Designing a minibinder against HndA

A lone tryptophan marks our site on HndA, a subunit of a bacterial NADP-reducing hydrogenase. Every structure and binding effect discussed here is a model's prediction, and none is an experimental finding.

The target sequence: MVAGDIEFSDELQTYIDEWSKKEGGLVMMLHRIQNEYGFVSRAAAEKLSLISGIPLARIYGVITFYHFFKTEKPGKHRIAVCMGTACYLKGGQDLLEETRSILSVEPGEVTDDGIFSVDEVRCLGCCGLSPVIMIDDEVYGKLTKEQLPSIIAKYRER

The starting 79-residue binder: GISFNELLEKMEAAGGNYSPENYQDMVDFAEEMYRKEPSFEARRALDLARKMRREGSSPPFLDFMLALMDVYERVERRQ

The predicted pose of the binder on its target:
Amino acid sequence: MVAGDIEFSDELQTYIDEWSKKEGGLVMMLHRIQNEYGFVSRAAAEKLSLISGIPLARIYGVITFYHFFKTEKPGKHRIAVCMGTACYLKGGQDLLEETRSILSVEPGEVTDDGIFSVDEVRCLGCCGLSPVIMIDDEVYGKLTKEQLPSIIAKYRER
Amino acid sequence: GISFNELLEKMEAAGGNYSPENYQDMVDFAEEMYRKEPSFEARRALDLARKMRREGSSPPFLDFMLALMDVYERVERRQ
Repeated sequence: MVAGDIEFSDELQTYIDEWSKKEGGLVMMLHRIQNEYGFVSRAAAEKLSLISGIPLARIYGVITFYHFFKTEKPGKHRIAVCMGTACYLKGGQDLLEETRSILSVEPGEVTDDGIFSVDEVRCLGCCGLSPVIMIDDEVYGKLTKEQLPSIIAKYRER
Repeated sequence: GISFNELLEKMEAAGGNYSPENYQDMVDFAEEMYRKEPSFEARRALDLARKMRREGSSPPFLDFMLALMDVYERVERRQ
């Protein structure tokens, strides 16, 4: 094995094999990689290039064009603010603004200490729980912005 | 209709500076996806494309693309 290779899960490998030959496959494969790892690392992009035959320059062209792809490792704890339609209408923007204020970062960025990253995510089908934030794998629904500081503080000490 | 590759290529060639034709292509593709998969996500993609066409601007482009990719994945897996 060449040193430094990333290991794709069997499910991701199957997805890449399927989508390498489909219309729009590159953007779909990059999206799946980002959903699985939180970002598109250099190693992942290089392995995708090898497996798919798509030139690395083309892959990075797509990554930089769409702007929703991340090339940096997410923070120790990932805060995902749901911006799906139901959550947006019920105050998801207010939660996003408060998260930005507490952490002093923009969506897609990581705090200076590396502890938190913030992302906007699409609705997870949790309309009865809106507005929703997810931190790591924990879902916080029917949330007000006044509750955010204490919730976030729980993760600073972990 | 326009294929997903054609739509992506046209958007990339425009460099994010979208013409009325670009927005119409987005609407046309989203209408096709909604017809094939009339889901919440398909409707959201269509509504966002129509908003961008109406306003001549692309502020919700990220949301449009995320919704469109979810729908397109489901449509293509049924074919």

That tryptophan, W19, shares the site with the aromatic residues F65, Y66 and F68, and the binder meets them with helices 1 and 4. Each round mutates the parent sequence, the best binder so far, and only improvements are carried forward.

Binder L62, in helix 4, rests against target F68. Is L62D favourable or unfavourable for binding? Unfavourable, by prediction. The binder shifts to a different pose, with D62 hydrogen-bonding to the backbone of target G24, L26 and V27. That arrangement may suit this sequence less well.

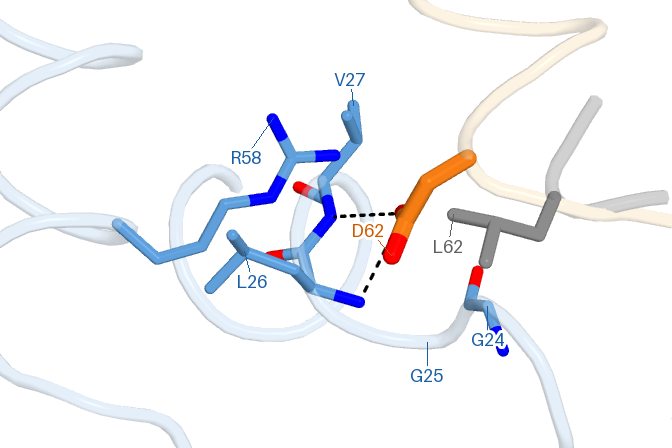
L62D near target G24, G25, L26 and V27, with the old side chain gray, the new one orange and target residues blue. Throughout, dashed lines are the polar contacts of just the one model drawn; some don't hold up in repeat predictions, and the text doesn't count them.

Binder E12, in helix 1, forms a salt bridge with target R58, touches F65 and hydrogen-bonds to Y66. Does E12I give a better, worse or equivalent binder? A worse one, as modelled. Isoleucine still touches both rings and binder E9 takes over the bridge, but the Y66 hydrogen bond goes, as do bonds from binder N5. Those polar losses may contribute.

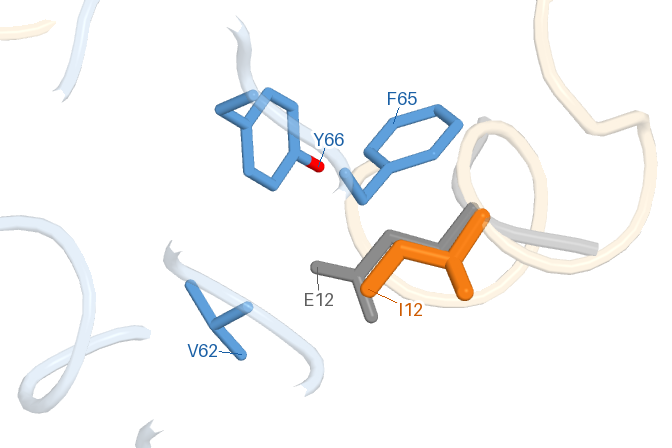
E12I beside target V62, F65 and Y66.

Binder L66, in helix 4, only grazes target H31. Does L66Y make the binder stick better? No, predicted binding stays roughly where it was. Tyrosine lies against target H31 and F68, but the added contact brings no evident benefit, and leucine stays.

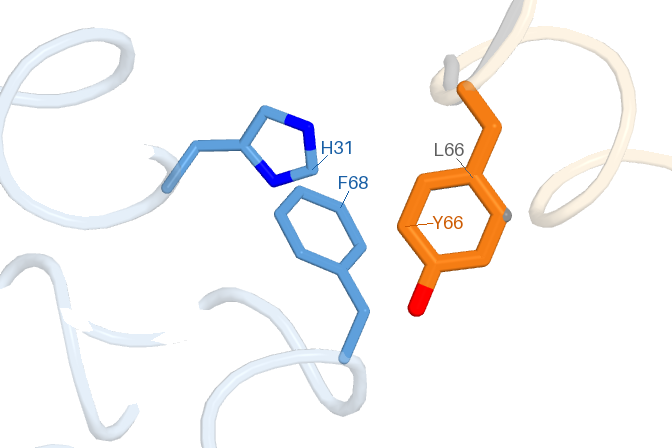
L66Y beside target H31 and F68.

Binder F4, in helix 1, nestles against target E23, G24, V27 and M28. Would you call F4S a gain or a loss? Seemingly a large loss, and the model cannot place the binder reliably. Serine is probably too small and polar to cover this partly hydrophobic patch.

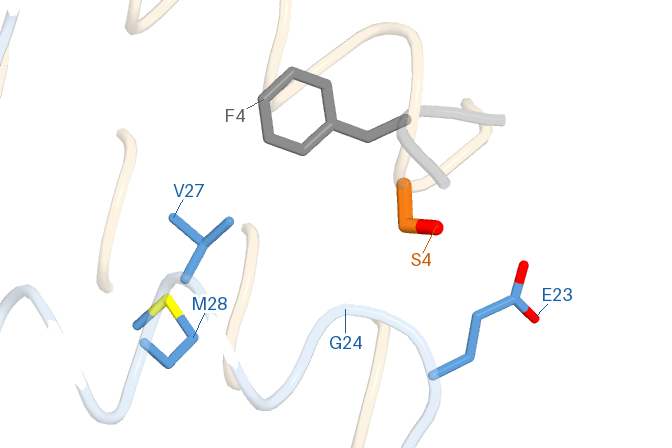
F4S with target E23, G24, V27 and M28.

In helix 4, binder E73 hydrogen-bonds to target Y15 and touches W19 and M28, while binder R77 pairs with target E18. With E73Q+R77Y as the only difference, would binding remain the same? No, it is predicted to fall sharply, with no dependable pose. Disrupting those polar pairings is a plausible cause, though we cannot apportion it between the mutations.

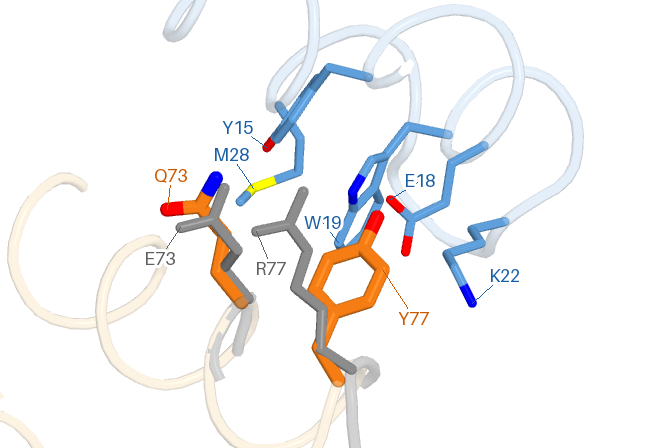
E73Q+R77Y overlaid on the parent pose near target Y15, E18, W19 and M28.

Besides F4 and L66, consider binder G16, a loop residue skimming target F65, and binder M65, which meets target F68 from helix 4. Will F4L+G16S+M65Q+L66F engage the target more strongly? No, far less strongly in the model, which finds no convincing placement. Reduced hydrophobic packing at binder positions 4 and 65 could be responsible.

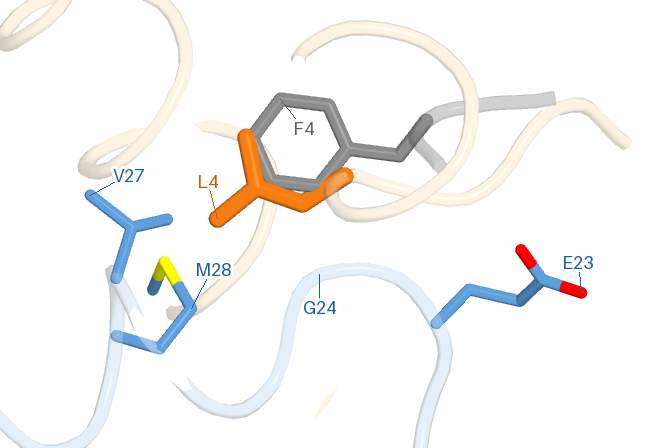
F4L overlaid on the parent pose near target E23, G24, V27 and M28.

Binder E41, in helix 3, has no regular partner, while F4 sits by target G24, L66 by target H31 and E73 by target Y15. Is F4Y+E41Y+L66W+E73V favourable or unfavourable? Strongly unfavourable, by prediction, and the pose is uncertain. Larger rings may crowd the interface, and valine cannot supply glutamate's hydrogen bond.

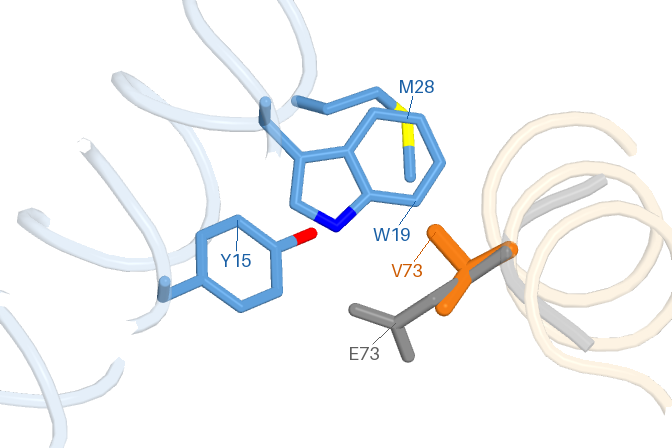
E73V overlaid on the parent pose near target Y15, W19 and M28.

Return to binder L62, against target F68. Does L62P give a better, worse or equivalent binder? A better one, as modelled, and it becomes the parent sequence. Proline touches target H67 and binder L66 now reaches target F68, although binder N5 loses a hydrogen bond to target E23. Proline is often tolerated near the start of a helix, and here it may help seat helix 4.

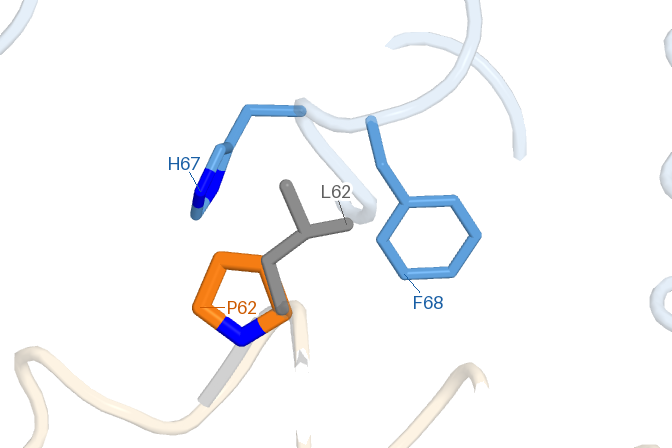
L62P beside target H67 and F68.

Binder N5, in helix 1, touches target E23 and bonds to the G24 backbone, and binder loop residue G15 skims target F65. In helix 4, D70 grazes target H31 and E76 lies on target W19. Does N5D+G15R+D70K+E76M make the binder stick better? Yes, predicted binding improves, and all four are kept.

D5 retains its contacts despite the like charge of target E23, R15 remains peripheral, K70 has no lasting contact, and M76 stays on the tryptophan. Binder F61 gains target F65 and binder L66 gains target H31, while binder F4 leaves target V27 and M28. Methionine may suit an aromatic surface better than glutamate does, but no single mutation can take the credit.

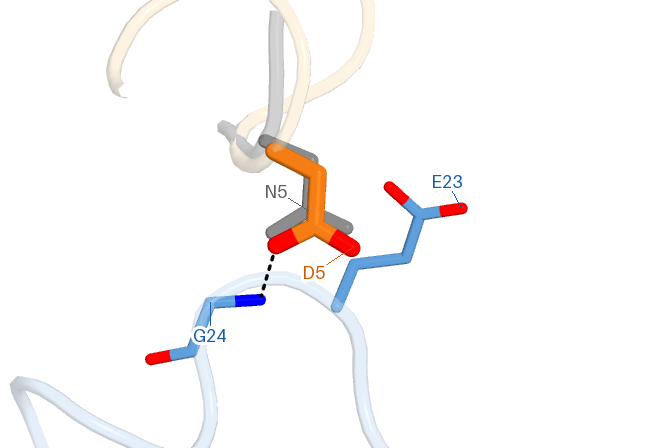
N5D beside target E23 and G24.

Binder F4 now rests on target G24, and binder R15 just brushes target F65. Is F4Y+R15H a gain or a loss? Seemingly a large loss. Both replacements keep similar contacts, while binder S3 loses its hydrogen bond to target E23. So small a change hardly explains the result.

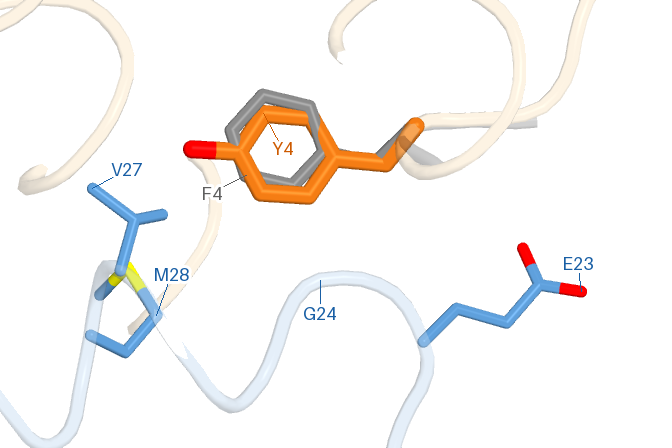
F4Y with target E23, G24, V27 and M28.

Binder E12 and helix 4 residue F61 both meet target F65 and Y66, binder L66 covers target H31 and F68, and binder E73 bonds to target Y15. With only E12V+F61Y+L66F+E73W changed, would binding remain the same? No, it is expected to drop steeply, and no trustworthy pose emerges. Lost polar contacts and added bulk may both matter.

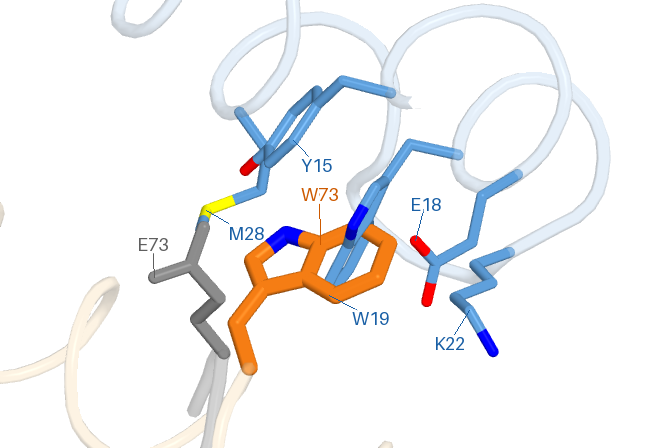
E73W overlaid on the parent pose near target Y15, E18, W19 and M28.

Binder D5 sits beside the negative charge of target E23 and bonds to the G24 backbone. Will D5N engage the target more strongly? No, about as strongly in the model, so D5 stays. Asparagine keeps those contacts without the charge, suggesting that any repulsion costs little.

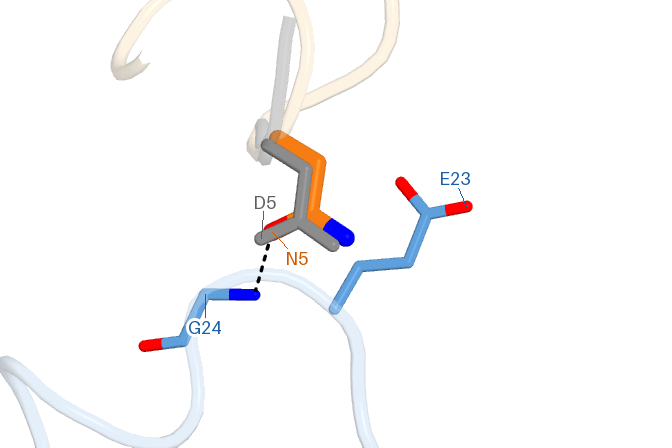
D5N beside target E23 and G24.

Binder Y18, in a loop, scarcely reaches target F65, and binder P62 now only brushes target F68. Is Y18F+P62D favourable or unfavourable? Favourable, by prediction, and both enter the parent sequence. Binder F18 and M11 settle against target F65. D62 touches target H67 and F68 and hydrogen-bonds to the F68 backbone, while binder M65 loses contact with that residue.

Recall that aspartate at position 62 fared worse in the first round, in another pose. Its value may depend on the surrounding sequence, or Y18F may supply the gain.

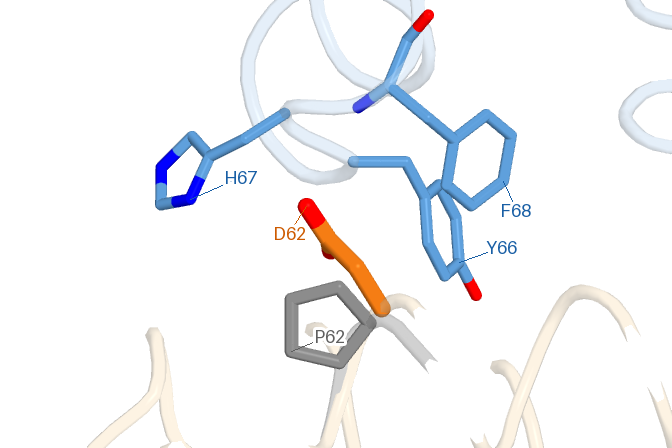
P62D beside target Y66, H67 and F68.

Binder M69, in helix 4, lies among target V27, M28, H31 and F68, with binder F4 on target G24. Does F4T+M69V give a better, worse or equivalent binder? A far worse one, as modelled, with no settled placement. Both replacements are shorter and branch near the backbone, so they probably leave gaps.

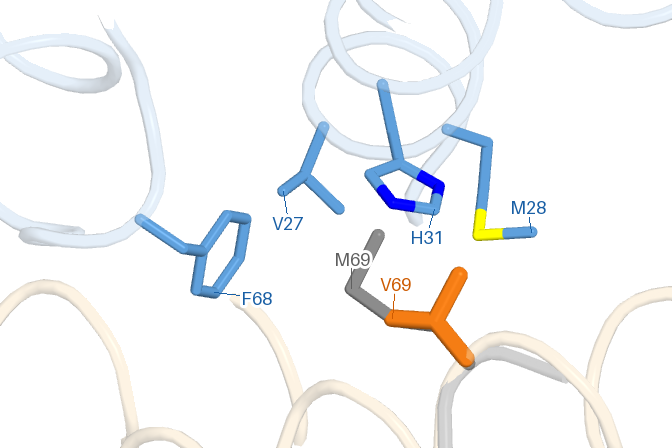
M69V overlaid on the parent pose near target V27, M28, H31 and F68.

Binder E12 pairs with target R58 and touches F65, and binder L66 still covers target H31 and F68. Does E12L+L66Y make the binder stick better? No, predicted binding is much worse. L12 keeps target F65 and binder E9 picks up R58, but binder Y66 finds no steady partner. Binder F18 and D62 also lose their packing and backbone bond respectively, so the pair may unseat its neighbours.

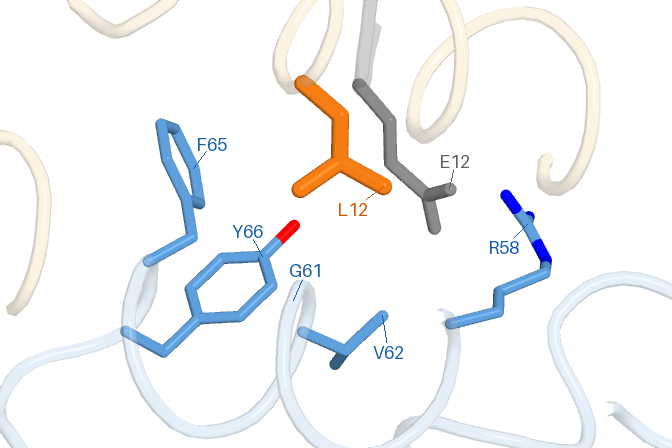
E12L with target R58, V62, F65 and Y66.

Take binder E12 alone, with those same contacts. Is E12S a gain or a loss? Seemingly neither, so glutamate stays. Serine gives up the salt bridge and hardly reaches target F65, and binder M69 loses target F68. The bridge thus appears dispensable here, and the earlier losses may owe more to hydrophobic replacements or their companion mutations.

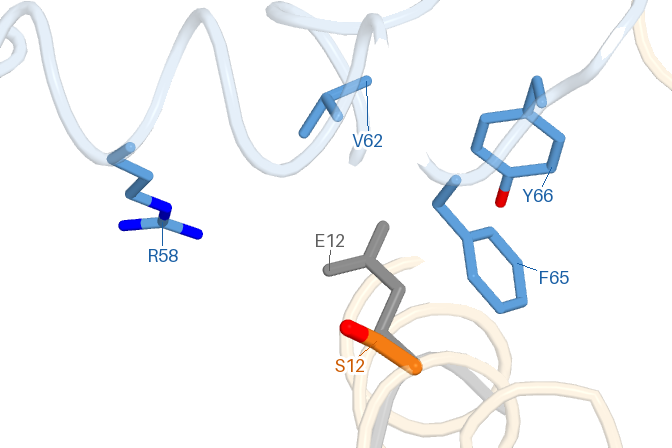
E12S with target R58, V62, F65 and Y66.

The best design overall carries N5D+G15R+Y18F+L62D+D70K+E76M and is predicted to bind far better than the start, with a confidently modelled interface.

Its sequence: GISFDELLEKMEAARGNFSPENYQDMVDFAEEMYRKEPSFEARRALDLARKMRREGSSPPFDDFMLALMKVYERVMRRQ

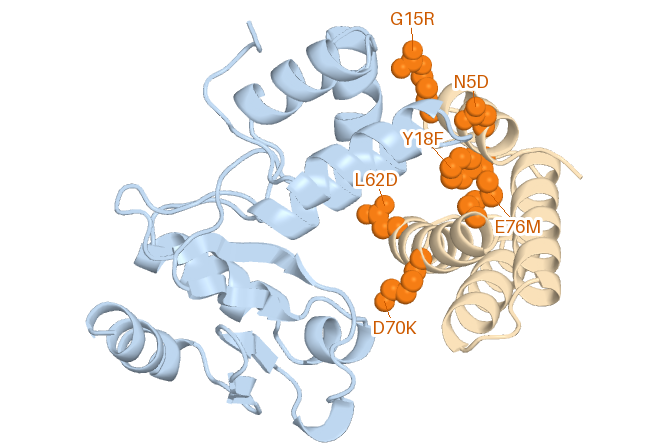
The final complex, with the target pale blue, the binder pale orange and side chains that differ from the start as orange spheres.

What does this target want? The predictions favour a binder with phenylalanine at position 4 against target G24, methionine at 69 among target V27, M28, H31 and F68, and leucine at 66 alongside. They favour keeping binder E73 and R77 as polar partners for target Y15 and E18. Hydrophobic cover from binder F18 on target F65 and binder M76 on target W19 also appears useful, as does the bond from binder D62 to the target F68 backbone, though each gain comes with other mutations.

Binder position 5 accepts aspartate or asparagine, and position 12 glutamate or serine. The predictions argue against replacing F4, making position 12 hydrophobic, shortening M69 or disturbing E73 and R77, and show no benefit from an aromatic at 66. Much of that evidence comes from combined mutations, so it speaks less firmly about any one position.